# Fitting a minibinder to the helical face of a YlbF family regulator

A surface that mixes exposed hydrocarbon with long, charged side chains poses an awkward chemical problem. A binder has to cover the greasy parts, yet any charge it shields from water along the way needs a new partner. The target here, a YlbF family regulator from an Oscillospiraceae bacterium, presented such a surface along its helices and a connecting loop.

Target sequence: MDIIELSRELGRKIQQEESYVALQEANKAVEADEALQALIGEFNLHKLQLNEKLTAAERDEEAIKELNTKMRTLYADIMANDSMIKLNEAKNTFDGIMQRVFAIVSNSANGEDPNTTDYHACTGSCSTCGGCH

The starting design was a helical minibinder of 73 residues: QSLEEYLEPLKEVLKKAKSLEFMREIFESFVIVRHFDLDENGESSEEEKEEIEEMMEEVLEEAEEEFEERQSQ

A model of the two together, with the target as the first chain:
Amino acid sequence: MDIIELSRELGRKIQQEESYVALQEANKAVEADEALQALIGEFNLHKLQLNEKLTAAERDEEAIKELNTKMRTLYADIMANDSMIKLNEAKNTFDGIMQRVFAIVSNSANGEDPNTTDYHACTGSCSTCGGCH
Amino acid sequence: QSLEEYLEPLKEVLKKAKSLEFMREIFESFVIVRHFDLDENGESSEEEKEEIEEMMEEVLEEAEEEFEERQSQ
Repeated sequence: MDIIELSRELGRKIQQEESYVALQEANKAVEADEALQALIGEFNLHKLQLNEKLTAAERDEEAIKELNTKMRTLYADIMANDSMIKLNEAKNTFDGIMQRVFAIVSNSANGEDPNTTDYHACTGSCSTCGGCH
Repeated sequence: QSLEEYLEPLKEVLKKAKSLEFMREIFESFVIVRHFDLDENGESSEEEKEEIEEMMEEVLEEAEEEFEERQSQ
């Protein structure tokens, strides 16, 4: 099996991950959650209103503050929605797996040992951590 | 929406602000809108949100310094 066929096998395995399946189901749940979609729609409406106020010849700072307060409340309600919580959990898990997959591939291409290399969290310069950031 | 496309509108609004309180108010709202957009697009990790917020904080700090310079003249 050549490297391209191995990459296709990796792609098939990625789609079999429990976190990938959970992410697909969570996306469907978000799209089907009418209460959540209404909150998102309202947030987007206020976002457009904010842009209008910010570009107006005279800026109404009190109207902008009121819009900001509404948007903060909406965002909190959106993030507290159960469908949204499940989506974020699935995405964080799947992203973590993919971060490791990409790190192993990238580090190996840079000469590290594929049997031992893995993702490393870096707090600074990439010169001290191969394959992170 | 690219980070540069988001940072430039933030810079413009902060430059015209009449008070430090208004600057900080708008900063928080821009952070929330950016996080919302990333969440909606499925592009956000906690690391990406932290990096974006750090860059926006740098923009805020620069704007606050410029505001204070204008007040001292």

All structures and outcomes described here were computed, not measured, and real binding may differ. In each round a script made one or more substitutions in the template, meaning the best design up to that point. Substitutions always refer to binder residues.

## The target loop and the binder's second helix

In round 1, F22->R was predicted to impair binding severely. In the starting design, F22 on the binder's second helix lay against target E61, I64 and K65. With arginine there, the binder could not be placed reliably on the target. Although arginine might have paired with E61, target K65 and R59 were also nearby, so this neighborhood may have been a poor home for another positive charge.

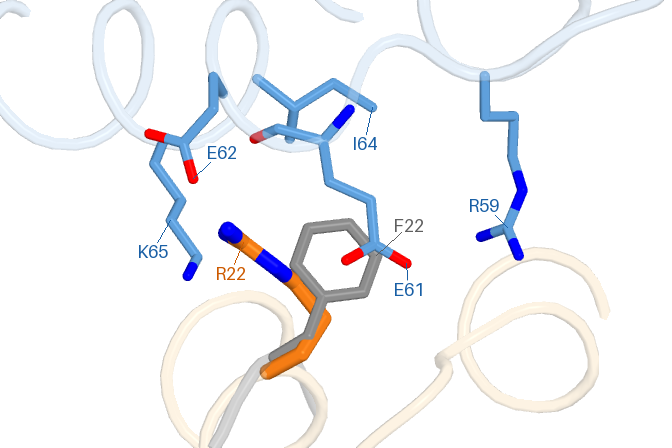
F22->R is overlaid on the earlier pose near target R59, E61, I64 and K65, with the old side chain gray, the new one orange and target residues blue. The close-ups each come from a single predicted structure, whose polar contacts are dashed; some don't hold up in repeat predictions, and the text doesn't count them.

Round 2 combined K16->L + I32->V and left predicted binding essentially unchanged. K16, on the first helix, had made a backbone hydrogen bond with target R59, and leucine kept the contact without that bond. Valine at 32, on the second helix, reached target F43, R72 and Y75 just as isoleucine had. The salt bridge from binder E25 to target R72 also disappeared, without evident net cost. The starting design remained the template.

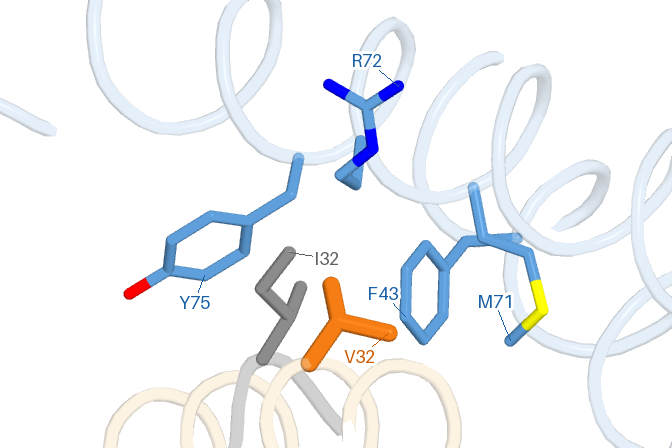
I32->V is shown with target F43, M71, R72 and Y75.

Round 3, K16->W + F30->D + D37->Q, was predicted to impair binding greatly. In the template, K16 had touched target R59, F30 had covered target L54, and D37 had formed a salt bridge with target K47. The variant had no dependable pose. Placing a carboxylate against leucine and removing a lysine's charge partner were both plausible costs, but neither could be separated from the effect of the bulky tryptophan.

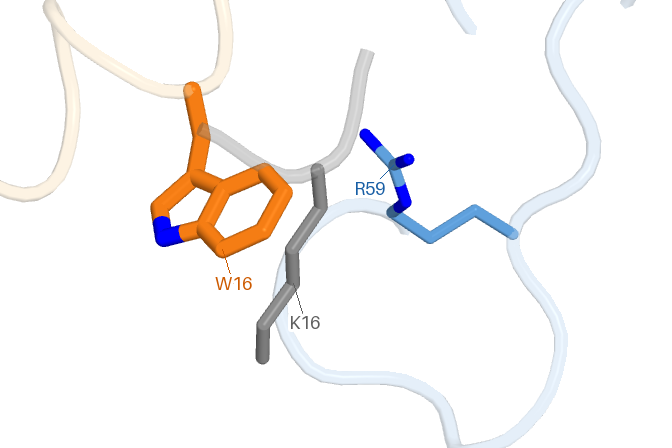
K16->W is overlaid on the earlier pose beside target R59.

For A17->V + F30->H + V33->L, in round 4, the prediction was impaired binding. Binder A17, in a loop, had only grazed target R59, whereas F30 had rested on target L54 and V33 on target F43 and K47. The new complex was too uncertain to read. Histidine may have been too polar for its neighbor, or leucine too large for the space that valine had filled.

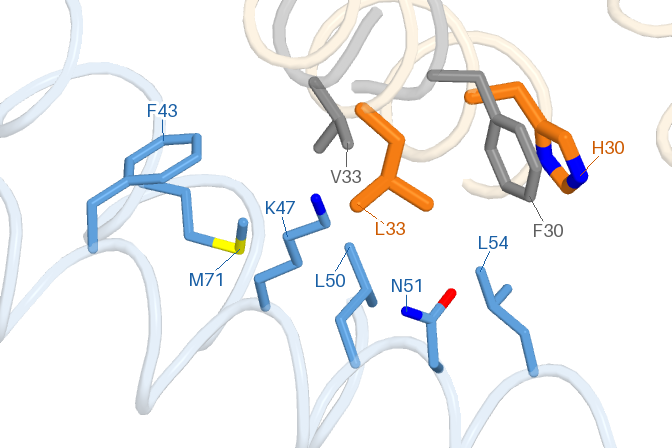
V33->L and F30->H are shown with target F43, K47, L50, L54 and M71.

In round 5, A17->I + E21->V + F22->Y was predicted to impair binding sharply. Binder A17 and E21 had been at the fringe, near target R59 and K65 respectively, while F22 had lain against target E61, I64 and K65. Tyrosine added a hydroxyl needing a partner, and valine replaced an acid near a lysine with a poorer helix former. With no trustworthy placement of the variant, these remained conjectures about the cause.

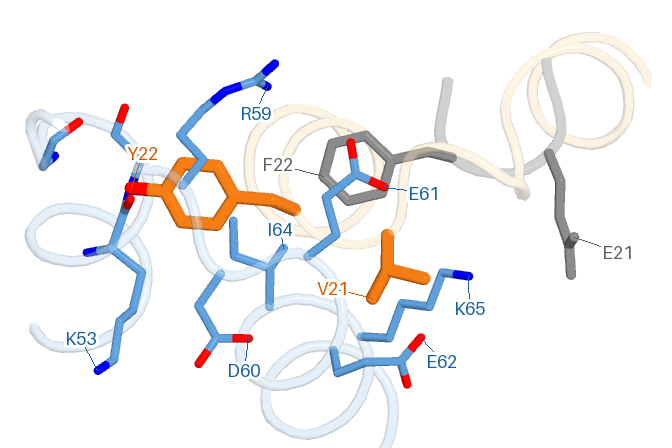
F22->Y and E21->V are overlaid on the earlier pose near target R59, E61, I64 and K65.

Round 6 brought E25->K + F30->M + F36->V, with a large predicted impairment of binding. Binder E25 had paired with target R72, F30 had met target L54, and F36 had spread across target I40, F43, N44, Y75 and I78. No reliable complex emerged. Lysine reversed the charge facing an arginine, and valine could hardly span the surface that a phenyl ring had covered, so several changes may have contributed.

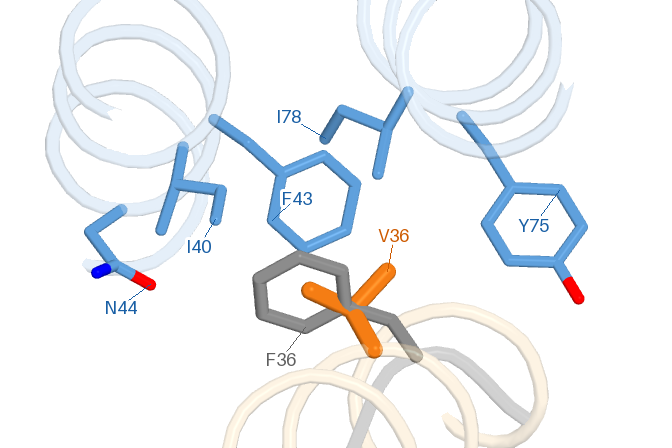
F36->V is shown among target I40, F43, N44, Y75 and I78.

## The binder's loops at the rim

G42->Y, in round 7, made no appreciable difference to predicted binding. Binder G42, in the loop after the second helix, had scarcely reached target K91. Tyrosine lay against that lysine, but covering a flexible side chain at the rim was apparently worth little.

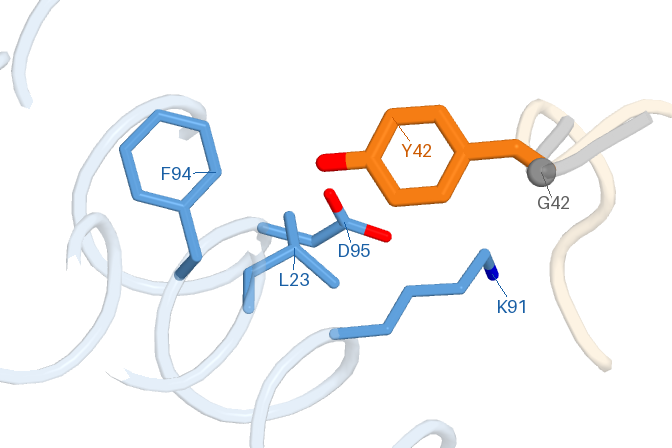
G42->Y is shown near target L23, K91, F94 and D95.

Round 8 tried G42->A, and predicted binding again held level. Alanine, like glycine, only brushed target K91. Since both a methyl group and an aromatic ring were tolerated, this loop did not seem to depend on glycine's small size or backbone freedom.

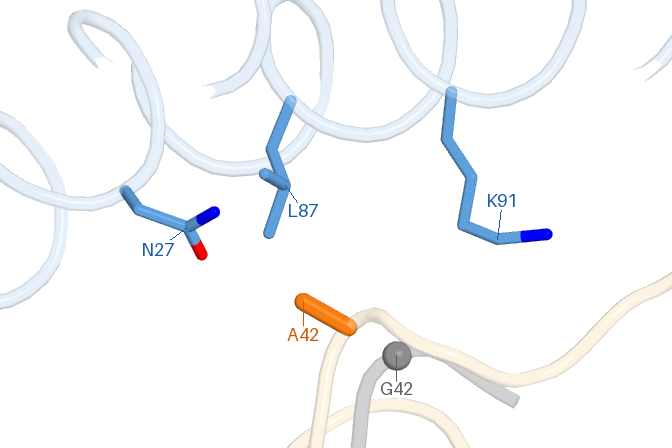
G42->A is shown near target N27, L87 and K91.

In round 9, A17->V alone was predicted to leave binding about the same. Valine stayed as marginal to target R59 as alanine had been. This suggested that the loss in round 4 involved F30->H, V33->L or both. The template was still the starting design.

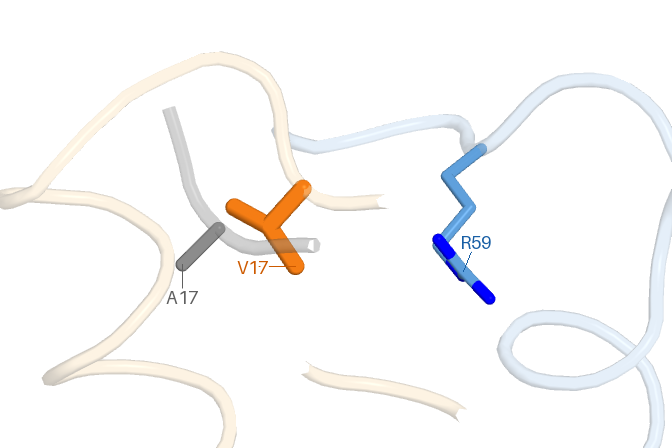
A17->V is shown beside target R59.

## The ends of the second helix

Round 10 paired E25->D + D39->Q and was predicted to improve binding. The shorter D25 kept its contact with target K65 but gave up target N68 and the salt bridge to R72. At the helix's other end, D39 had hydrogen-bonded to target Y75, whereas Q39 lay against target M79 and M84 and hydrogen-bonded to N88. Binder F22 also gained contact with target R59. A longer, neutral amide plausibly suited the methionines better than a carboxylate would, though neither substitution was tested alone. Both entered the template.

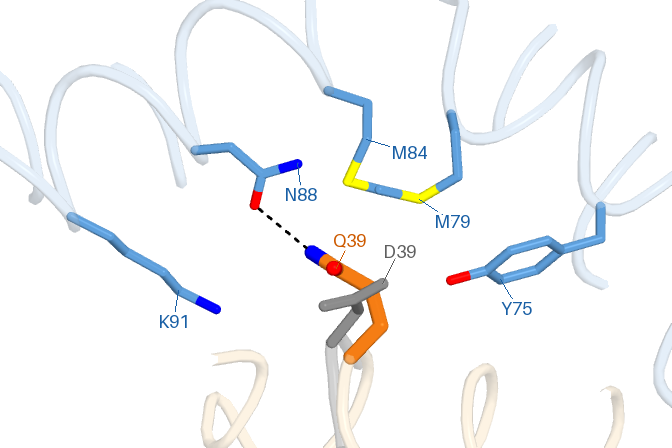
D39->Q is shown with target Y75, M79, M84, N88 and K91.

In round 11, F22->E was also predicted to improve binding. The ring had touched target R59, E61 and I64. Glutamate let go of I64 and formed a salt bridge with R59, while staying close to the like charge of E61. Elsewhere, binder V33 reached target M71, and binder G42 gained a backbone hydrogen bond with target K91. Set beside the arginine of round 1, this suggested that complementing R59 mattered more than avoiding E61. E22 was carried forward.

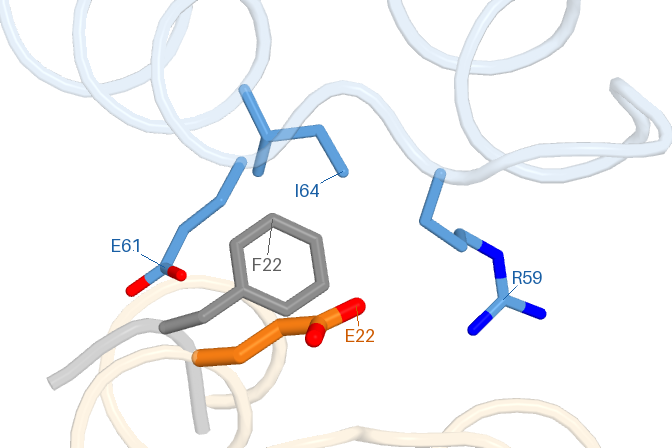
F22->E is shown with target R59, E61 and I64.

## The first helix and the flanking loops

P9->Q, in round 12, improved predicted binding and joined the template. Neither residue made a consistent contact with the target, so the contacts at this position did not explain the gain. Proline lacks the backbone NH used in helical hydrogen bonding, and glutamine may have steadied the binder's first helix.

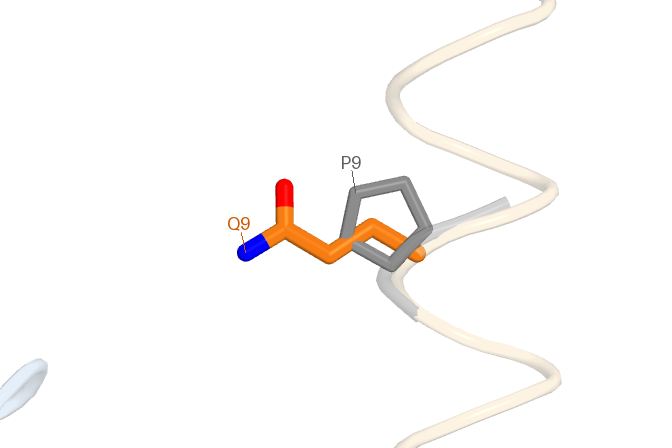
P9->Q is shown with no target residue close enough to draw.

Round 13, A17->S + E43->K, left predicted binding much as it was. Serine turned a glancing approach to target R59 into a hydrogen bond, and binder I26 also reached that arginine. In the other binder loop, E43 had skimmed target K91, while lysine found no lasting partner. The effects may have been small or may have cancelled, and neither substitution was kept.

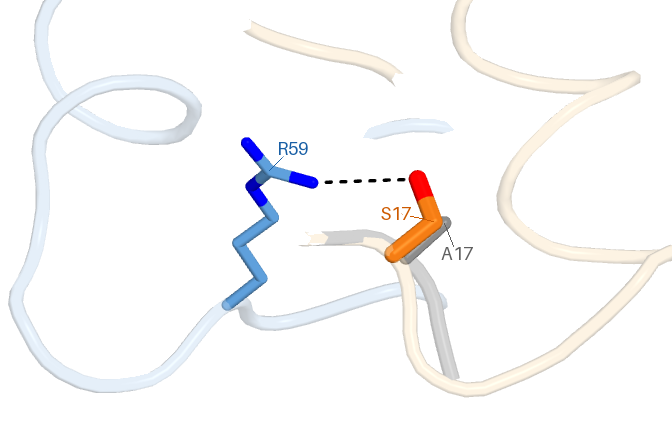
A17->S is shown next to target R59.

## The central face and its polar borders

In round 14, D25->H + V33->D + D37->Y was predicted to impair binding. Binder D25 had sat near target E61 and made a backbone hydrogen bond with N68, while histidine lay against target K65 and N68. V33 had touched target K47 and M71. Aspartate there lost M71 and took over the K47 salt bridge from position 37, where tyrosine found no steady contact. Binder S29 also lost target L50, and I32 lost M71. Moving the charge pair into the hydrophobic center probably cost packing and desolvation, although the three changes were not separated.

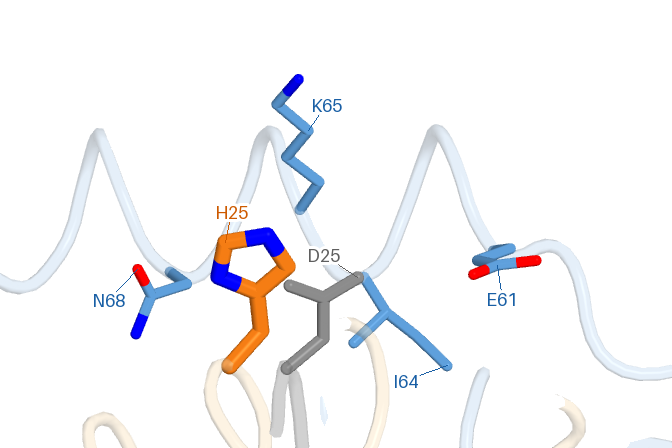
D25->H is shown with target E61, I64, K65 and N68.

Round 15 tested I32->M + E40->D, which impaired predicted binding. Methionine touched the same target residues as isoleucine, namely F43, M71, R72 and Y75, while the shorter acid at binder position 40 no longer reached target I40. New contacts from binder Q9 to target N51 and from binder K16 to target R59 did not compensate. The lost reach or methionine's greater flexibility could have been responsible.

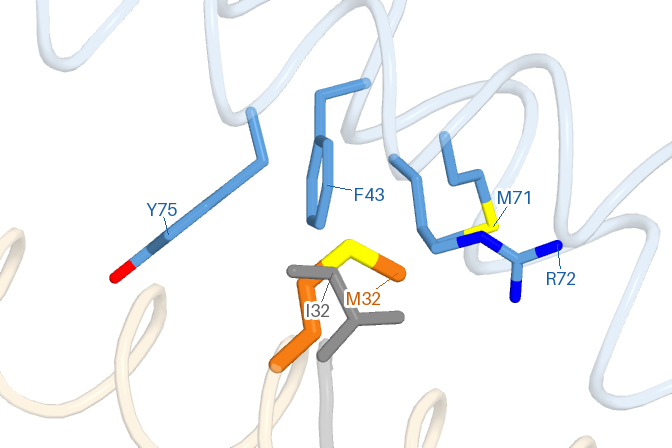
I32->M is shown against target F43, M71, R72 and Y75.

With V13->S in round 16, binding was predicted to stay about the same. Both residues, on the first helix, made a backbone hydrogen bond with target R59, an interaction that need not depend on the side chain. Binder K16 came against R59, adding contact but also bringing like charges together. The template was unchanged.

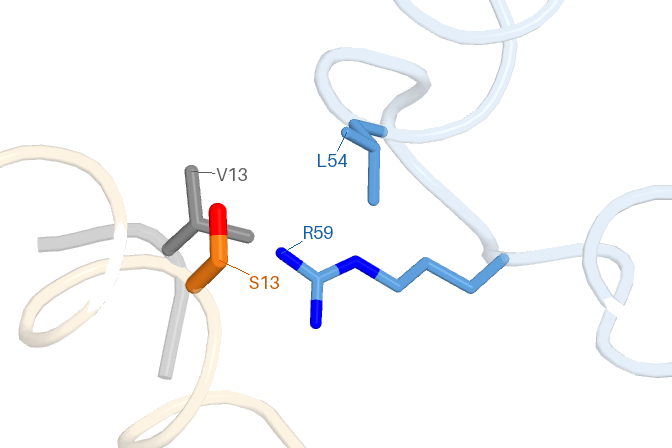
V13->S is shown near target L54 and R59.

Round 17 made D25->E + Q39->D and was predicted to impair binding. Glutamate kept the backbone hydrogen bond with target N68, added further hydrogen bonding there and touched K65. Aspartate at 39 returned to target Y75 and still touched M79, but lost M84 and N88. This reversal of round 10 supported the D25 and Q39 pair in a newer background. The lost contacts pointed toward position 39, without isolating it.

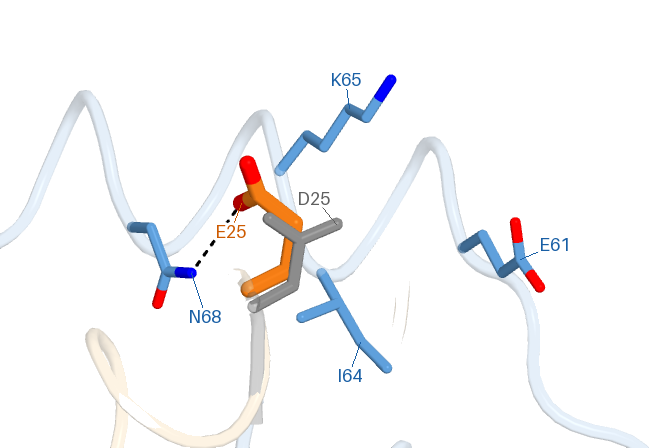
D25->E is shown with target E61, I64, K65 and N68.

In round 18, K16->R + I32->T + H35->L was predicted to improve binding. Where K16 had hardly met target R59, arginine lay against it despite their like charges and hydrogen-bonded to the backbone of target L54. Threonine, beta-branched like isoleucine, retained target F43, M71, R72 and Y75, and leucine replaced histidine against Y75. Binder E28 gained contact with target R72, S29 a hydrogen bond to target N68, and V33 contact with target F43. Arginine's reach and a less polar neighbor for the tyrosine may both have helped, but the credit belonged to the set, and all three were kept.

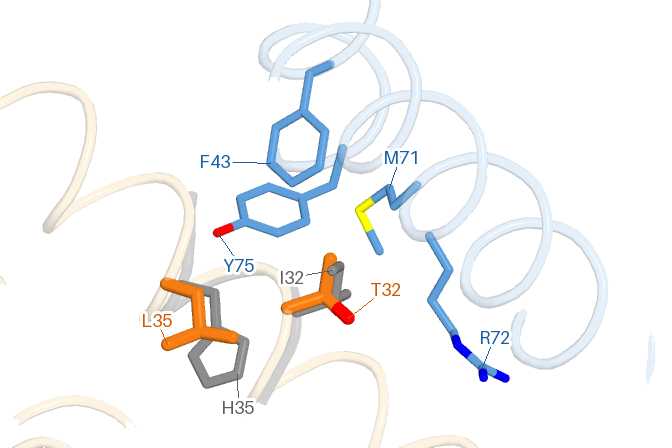
I32->T and H35->L are shown with target F43, M71, R72 and Y75.

## The interface as a whole

The round 18 design was the best overall, with predicted binding greatly improved over the start. It carried P9->Q + K16->R + F22->E + E25->D + I32->T + H35->L + D39->Q.

Final sequence: QSLEEYLEQLKEVLKRAKSLEEMRDIFESFVTVRLFDLQENGESSEEEKEEIEEMMEEVLEEAEEEFEERQSQ

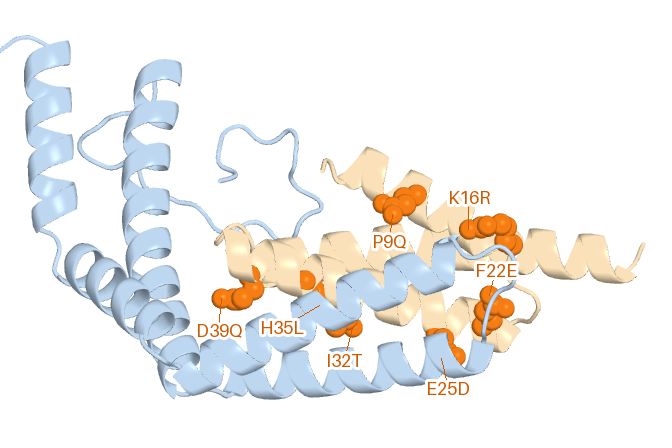
The final complex is shown with the target pale blue, the binder pale orange and the side chains that differ from the start as orange spheres.

The predictions favored a binder whose second helix carried a largely nonpolar center. F36 spread over the target patch around I40, F43, Y75 and I78, compact branched residues at 32 and 33 met target F43 and M71, L35 lay on target Y75, and I26 and F30 covered target L54. Every variant that replaced binder F30, V33, F36 or D37 had poorer predicted binding, though always in company with other substitutions.

Around that center, the predictions favored acids facing the target's basic residues: binder E22 with R59, E21 with K65, E28 with R72 and D37 with K47. Of these, only E22 was tested alone. They also favored a neutral amide at 39 together with a short acid at 25, arginine at 16 as part of its set, and glutamine over proline at 9. Changes at binder positions 13, 17 and 42 offered little on their own. The clearest thing to avoid was arginine at 22, followed, on the weaker evidence of combined substitutions, by charge at 30 or 33, a small side chain at 36 and loss of the acid at 37.